User: The target is a mitochondrial glycoprotein from asterids, possibly a single domain of it. What chemical problem does the site pose?

Model: Its strands and loops mix hydrophobic side chains with acidic and basic ones, so a binder has to cover greasy patches while accommodating the charges beside them. All structures and outcomes here are computed, and none comes from an assay.

User: Here is the target: MRKEAFEGNILRLLRNETQYELDHSPPSRPIPEFHLFTVDERPGEQWIRLKKKFGETEEIKVDVTMFDVSIPKKKPGGVVTEDDVQLRVTMIVNICKGEGVDVLEFVCSAWPDTIEIRKVYARGQKQITSPPYMGPEFKELDDKLQDSLYDYLEIRGINDDLAAFLHSYMKNKDKTEFIRWMGTVKSFVEKKQ

And the starting minibinder, 87 residues long: MSEEEKKLYFMKRKFSPAASLLRRLAEDNGEVDDDFYILDVDKFDSAEDFYDALMDLLDDLEEQGIYSSFLSVIRDDLKDILKRIAE

The two are predicted to dock like this:
Amino acid sequence: MRKEAFEGNILRLLRNETQYELDHSPPSRPIPEFHLFTVDERPGEQWIRLKKKFGETEEIKVDVTMFDVSIPKKKPGGVVTEDDVQLRVTMIVNICKGEGVDVLEFVCSAWPDTIEIRKVYARGQKQITSPPYMGPEFKELDDKLQDSLYDYLEIRGINDDLAAFLHSYMKNKDKTEFIRWMGTVKSFVEKKQ
Amino acid sequence: MSEEEKKLYFMKRKFSPAASLLRRLAEDNGEVDDDFYILDVDKFDSAEDFYDALMDLLDDLEEQGIYSSFLSVIRDDLKDILKRIAE
Repeated sequence: MRKEAFEGNILRLLRNETQYELDHSPPSRPIPEFHLFTVDERPGEQWIRLKKKFGETEEIKVDVTMFDVSIPKKKPGGVVTEDDVQLRVTMIVNICKGEGVDVLEFVCSAWPDTIEIRKVYARGQKQITSPPYMGPEFKELDDKLQDSLYDYLEIRGINDDLAAFLHSYMKNKDKTEFIRWMGTVKSFVEKKQ
Repeated sequence: MSEEEKKLYFMKRKFSPAASLLRRLAEDNGEVDDDFYILDVDKFDSAEDFYDALMDLLDDLEEQGIYSSFLSVIRDDLKDILKRIAE
């Protein structure tokens, strides 16, 4: 295949796909704030960072990945397929006090309209051991303690509304990154030297 | 798709979005230089070999003093992938 004919076809396909995305599902501008969280998003990165203050003493940082997957439970005699997986957004919540030295860290899964706490880790100004005690299995905690930890996050804005926002945000970011990637490939193929 | 291919697929789907955040966690602790390496899923053809290599990477981060519940959750998710797909 001639180099120029092959490259011309790639450029046509990229142009058509980009135009299709812009015509049918154009991305929105990234939203810079949500309920007092400021959003730090960087083009090309697969994560974002949200920040806010809570009360006079707390700084909250939420690091959020783009979608990953959870494996559903295997059905008796069933086969796990791509349709069986659920998309989730992973959140690393750091609630900091004392100039950022006292930290309570939650790892959460954000489902489309709910948040699940996976782990809770507490660290302080002094690192007592290496490795430190990383906390118990969250699901094995007393139900009232589990509920109280969910309430603790809720009043700080880490709640079902945030989960829905993050899912919508990451759907848009995935599209924006795809369009950007197509533009990068197009520019590479167009360059003579 | 073979069972091995399914395991690698799900591990790739879990790890790929996490990789740049793992680098960010290391950088926030001030211990990562420009030569910090993240595992490439595509060079493994065994899910168990990839699992072992990733566990070694997570162990290395903790040996450098980088502790986060995110590392623990990654460990748990990878164990779940191996367990559930093999069954």

Is K14N, in the binder's first helix, predicted to raise binding?

Model: It is. K14 forms a salt bridge with target D68 but also sits near the positive target R88. Asparagine gives up the bridge and hydrogen-bonds to R88, so relieving the repulsion probably outweighs the lost ion pair. This variant becomes the incumbent, the best design so far, on which the next is built.

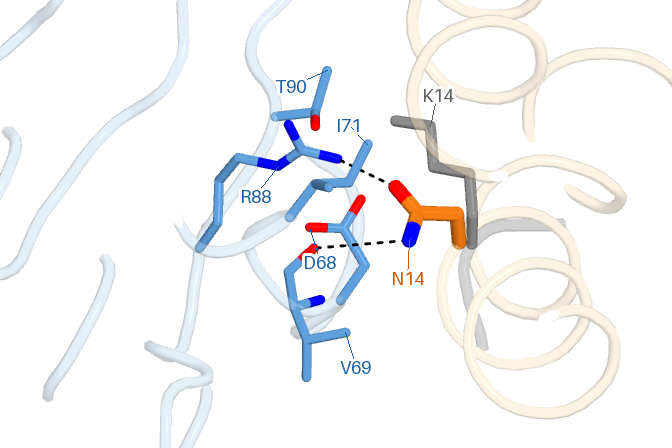
K14N near target D68, V69 and R88, with the old side chain gray, the new one orange and target residues blue. Throughout, dashed lines are the polar contacts of just the one model drawn; the discussion ignores those that don't recur across predictions.

User: Is the D76E variant, changed in helix 3, predicted to bind more strongly?

Model: Yes, it appears to. D76 lies near the like-charged target E137 with no partner. Glutamate still has that neighbour, but its extra methylene seems to provide the reach for salt bridges with target R118 and K119. The mutation is kept.

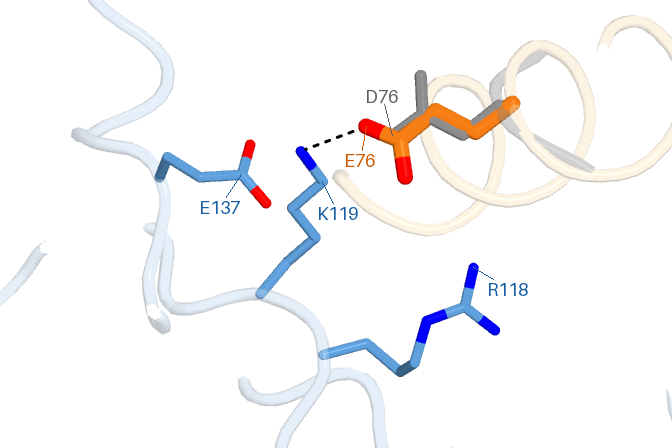
D76E with target R118, K119 and E137.

User: Does F70L, also in helix 3, hurt or help?

Model: It hurts predicted binding badly. F70 rests on target T90 and I92, whereas leucine reaches only I92. Binder L21 also loses I92, and binder E76 its bridge to K119. The broad ring likely fills this patch in a way that supports its neighbours, and it stays.

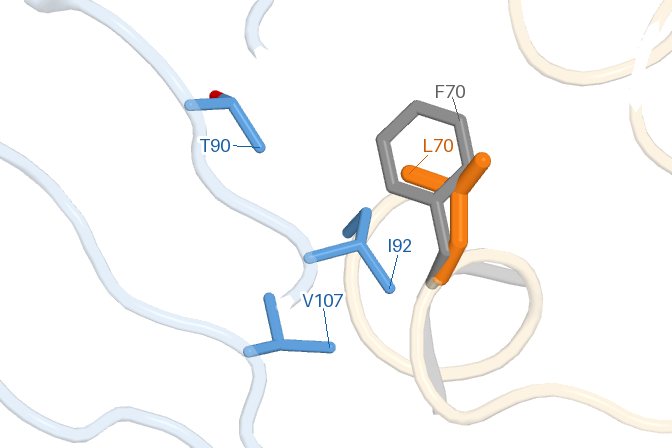
F70L with target T90, I92 and V107.

User: Does N14W/E76M raise binding?

Model: No, the prediction drops. Tryptophan loses the hydrogen bond to target R88, methionine loses both salt bridges, and each only grazes the target. Hydrophobic groups seem poor substitutes among these charges, though the blame can't be divided between them.

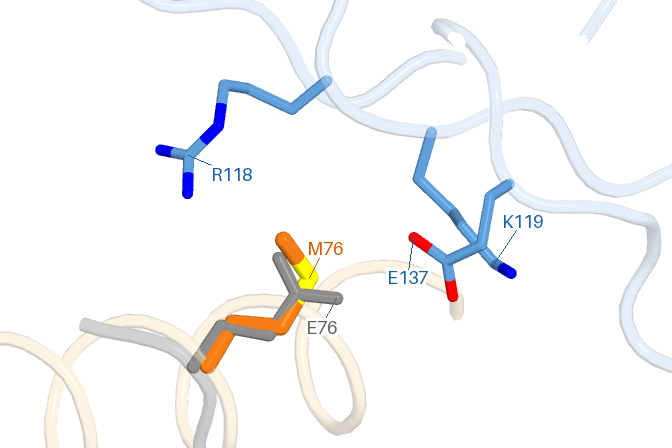
E76M with target R118, K119 and E137.

User: Is Y9W/D28N, both in helix 1, expected to bind more strongly?

Model: No, it is expected to bind far more weakly. Tryptophan still lies against target E82 but lacks the tyrosine's hydrogen bond to it. Neutral asparagine cannot keep D28's salt bridge with target R49. Either loss could matter, and the incumbent stands.

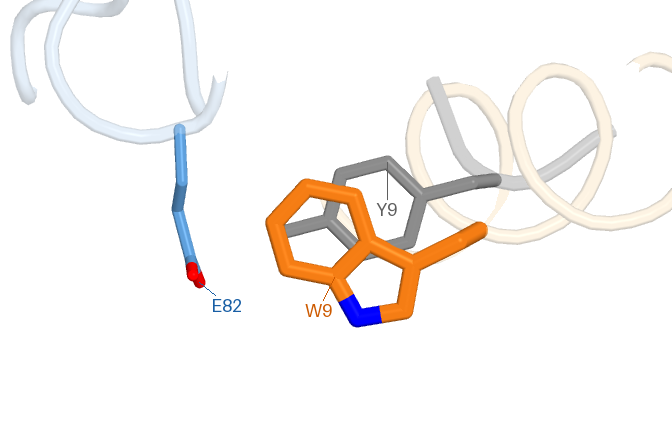
Y9W beside target E82.

User: Does L21Y, in the same helix, hurt or help?

Model: Neither, in the prediction. Leucine touches target D63, T65 and I92; tyrosine trades T65 for W47 and adds a hydrogen bond to D63. Losses elsewhere, including binder E76's bridge to K119, may cancel that gain. It isn't adopted.

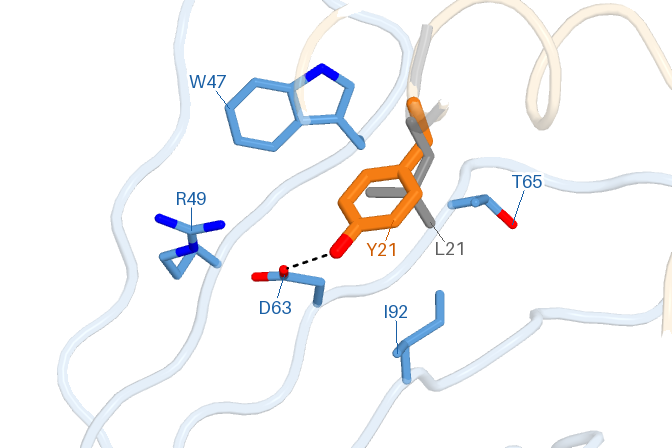
L21Y with target W47, D63, T65 and I92.

User: Does L21Y/R24Q raise binding?

Model: It does, as modelled, and both are carried forward. Y21 makes the contacts just described. Glutamine keeps R24's packing on target W47 while removing a positive charge near target R49, and binder S16 and S20 now hydrogen-bond to target Q46. Since L21Y alone is flat, R24Q makes the difference, at least alongside Y21, plausibly by easing repulsion.

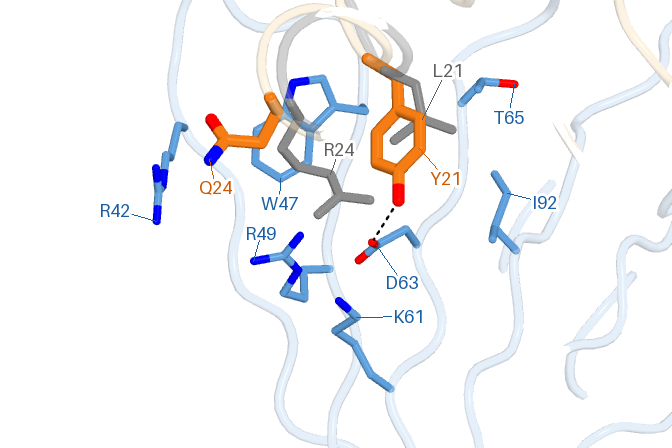
L21Y/R24Q with target W47, R49, D63 and I92.

User: Is Y21A/S68E predicted to bind more strongly?

Model: No, far more weakly, and the model cannot place it reliably on the target. In the incumbent, Y21 covers target W47, D63 and I92, and the loop residue S68 hydrogen-bonds to target E105. Alanine would remove the ring, and glutamate would put acid beside acid. Either might explain the drop.

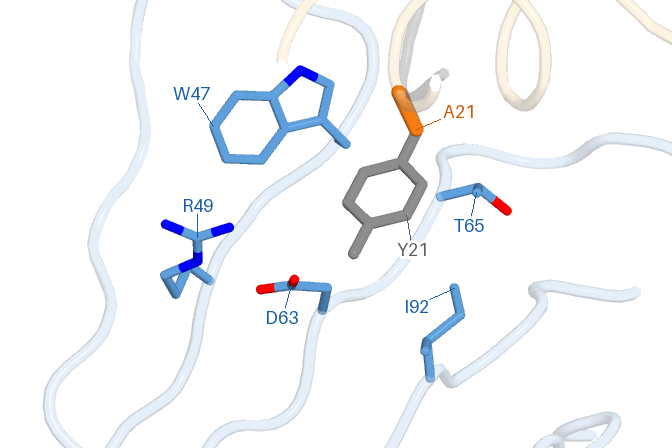
Y21A, laid onto the earlier design's pose, with target W47, D63 and I92.

User: Does F10Y/D28E/L82M hurt or help?

Model: Neither; computed binding is about level. Binder positions 10, in helix 1, and 82, in helix 3, have no consistent target contact before or after. E28 keeps the salt bridge to target R49, suggesting that either acid can serve. None is kept.

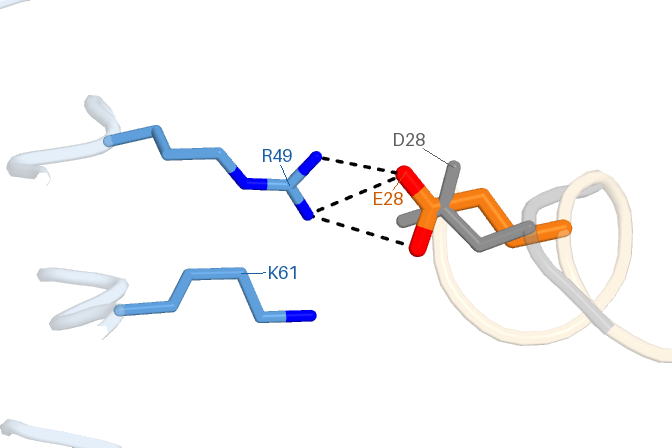
D28E with target R49 and K61.

User: Does P17S/E31D/S68D raise binding?

Model: No, predicted binding falls sharply, leaving no trustworthy pose. In the incumbent, P17 in helix 1 sits against target M66, while the loop residue E31 has no lasting contact. An acid again replaces the serine that bonds to target E105, which makes repulsion a suspect, though that mutation isn't isolated.

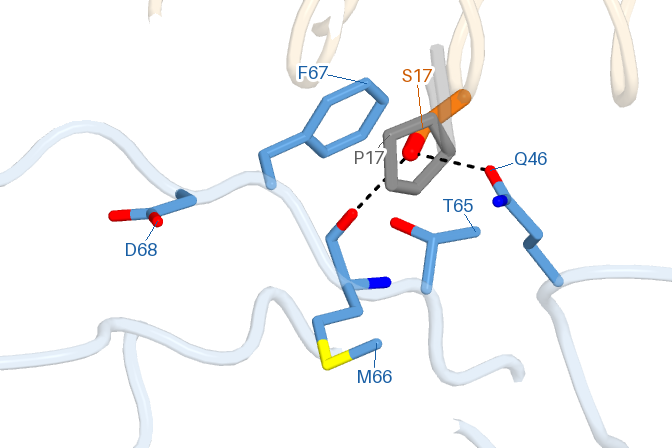
P17S with target Q46, M66 and F67.

User: Is S72D/D77M/K83E, all in helix 3, predicted to bind more strongly?

Model: Yes, it appears stronger and becomes the incumbent. D77 has salt bridges with target R88 and R118; methionine instead packs against target D68 and R88, as even charged side chains offer carbon to lean on. Position 72 only brushes target K119 either way, and position 83 has no regular partner. Elsewhere, binder K6 bonds to target V80's backbone, and binder Y9 and R13 engage target E82. No single mutation can take the credit.

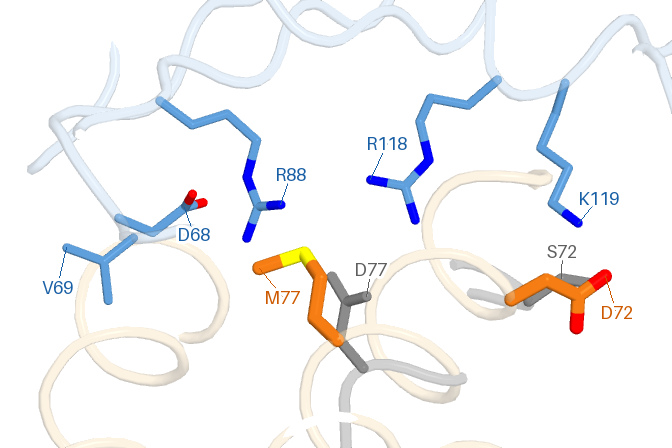
D77M and S72D with target D68, R88, R118 and K119.

User: Does N14H hurt or help?

Model: It hurts, according to the model. By now N14 rests on target D68 and hydrogen-bonds to target V69's backbone. Histidine keeps both and adds packing on V69, but binder M77 loses D68, and the K6 bond and R13 salt bridge disappear. The larger ring may nudge its neighbours out of place, so asparagine stays.

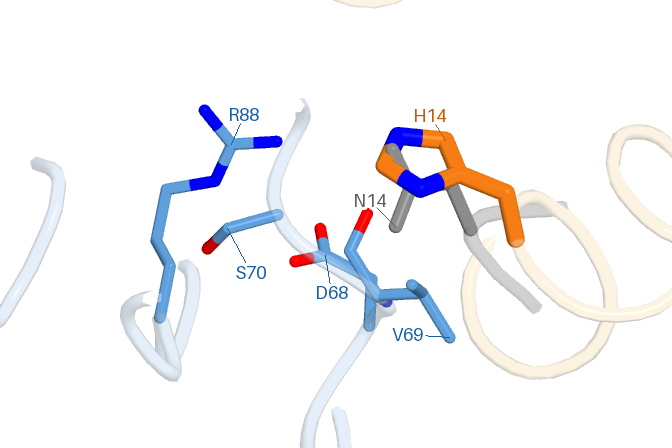
N14H with target D68, V69 and R88.

User: Does E87A, at the binder's C-terminus, raise binding?

Model: No, the prediction is flat. E87 hydrogen-bonds to target K74 through its own backbone, and alanine hardly reaches K74. That peripheral contact seems to contribute little. The incumbent is unchanged.

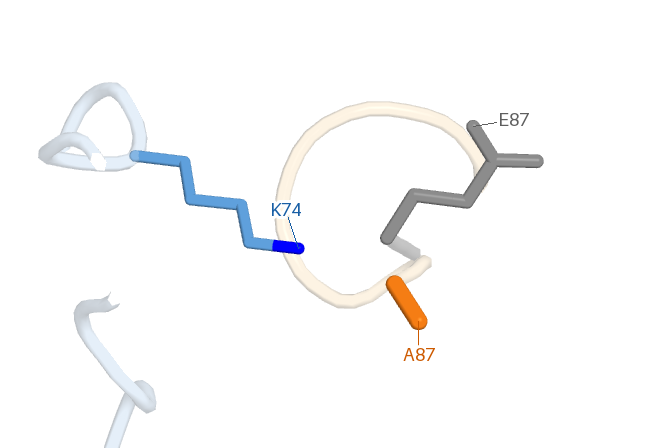
E87A beside target K74.

User: Is K6M, early in helix 1, expected to bind more strongly?

Model: No, it appears comparable. Lysine's hydrogen bond to target V80's backbone gives way to methionine packing on that valine, apparently an even trade. K6 remains.

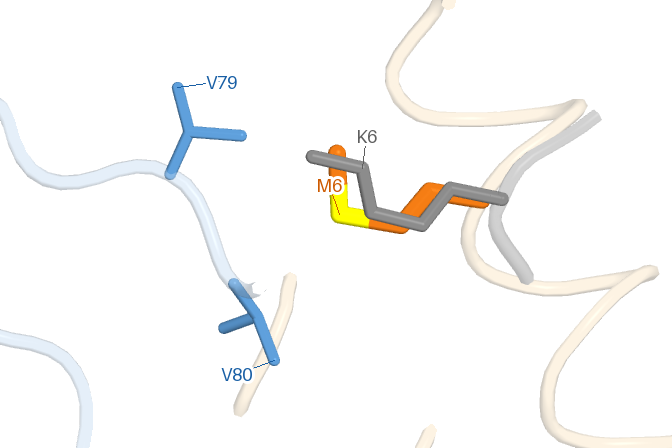
K6M with target V79 and V80.

User: Does P17S/E87R hurt or help?

Model: It hurts predicted binding. Serine keeps proline's contact with target M66 and adds hydrogen bonds to the backbones of target Q46 and M66. However, R87 lets go of target K74, and binder K6, R13 and S20 each lose a polar link. The new bonds evidently don't compensate, though either mutation could be responsible.

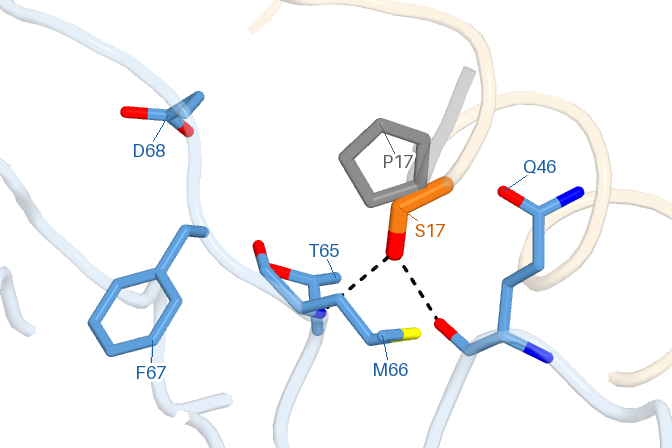
P17S with target Q46, T65 and M66.

User: Does P17L raise binding?

Model: No, it greatly lowers the predicted binding. Leucine leaves target M66 for Q46 and F67, and the binder shifts. Its R13 finds salt bridges with target D68 and D174, but its K6, Y9 and F10 lose contacts with target V80, E82 and I71. Proline's compact ring probably seats helix 1 in a way leucine cannot.

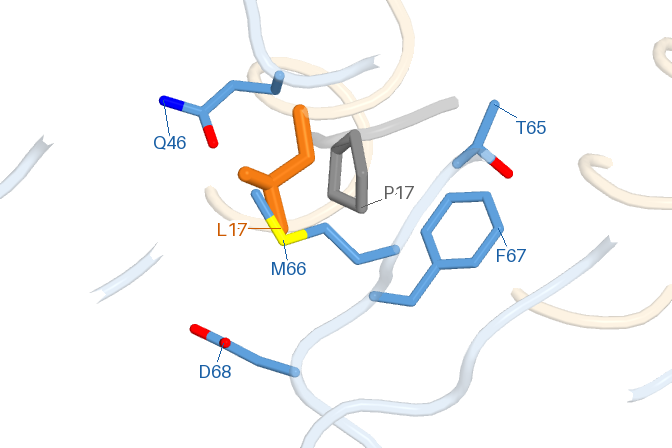
P17L with target Q46, M66 and F67.

User: Which design comes out best?

Model: The one carrying K14N/L21Y/R24Q/S72D/D76E/D77M/K83E. It is predicted to bind far better than the start, with a confidently modelled interface.

Its sequence: MSEEEKKLYFMKRNFSPAASYLRQLAEDNGEVDDDFYILDVDKFDSAEDFYDALMDLLDDLEEQGIYSSFLDVIREMLKDILERIAE

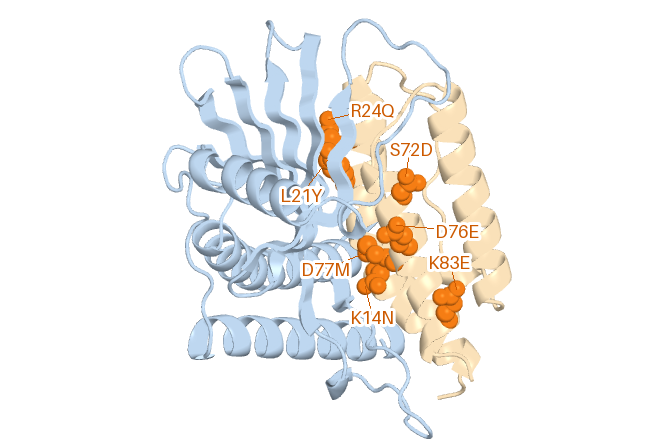
The final complex, with the target pale blue, the binder pale orange and side chains that differ from the start as orange spheres.

User: What does this target want from a binder?

Model: The predictions favor hydrophobic cover on the strands, with phenylalanine at binder position 70 over target T90, I92 and V107, and tyrosine or leucine at 21 by I92. Binder Y67 covers target Y121, P131, P132 and M134, and binder I81, R84 and I85 gather on target I71, though these four are untested.

Around that core, they favor glutamate at binder position 76 to reach target R118 and K119, a small neutral asparagine at 14, proline at 17 against target M66, and glutamine at 24, alongside Y21, near target R49. With less certainty, because the evidence comes from combined mutations, they favor tyrosine at 9 for target E82, an acid at 28 for target R49, serine at 68 for target E105, and methionine at 77. Positions 6 and 87 tolerate methionine and alanine, respectively.

They argue against positive charges beside the target's arginines, bulky side chains at 14 or 17, leucine in place of the ring at 70, and probably acids at 68. A new local contact seems worthwhile only if the rest of the interface stays seated.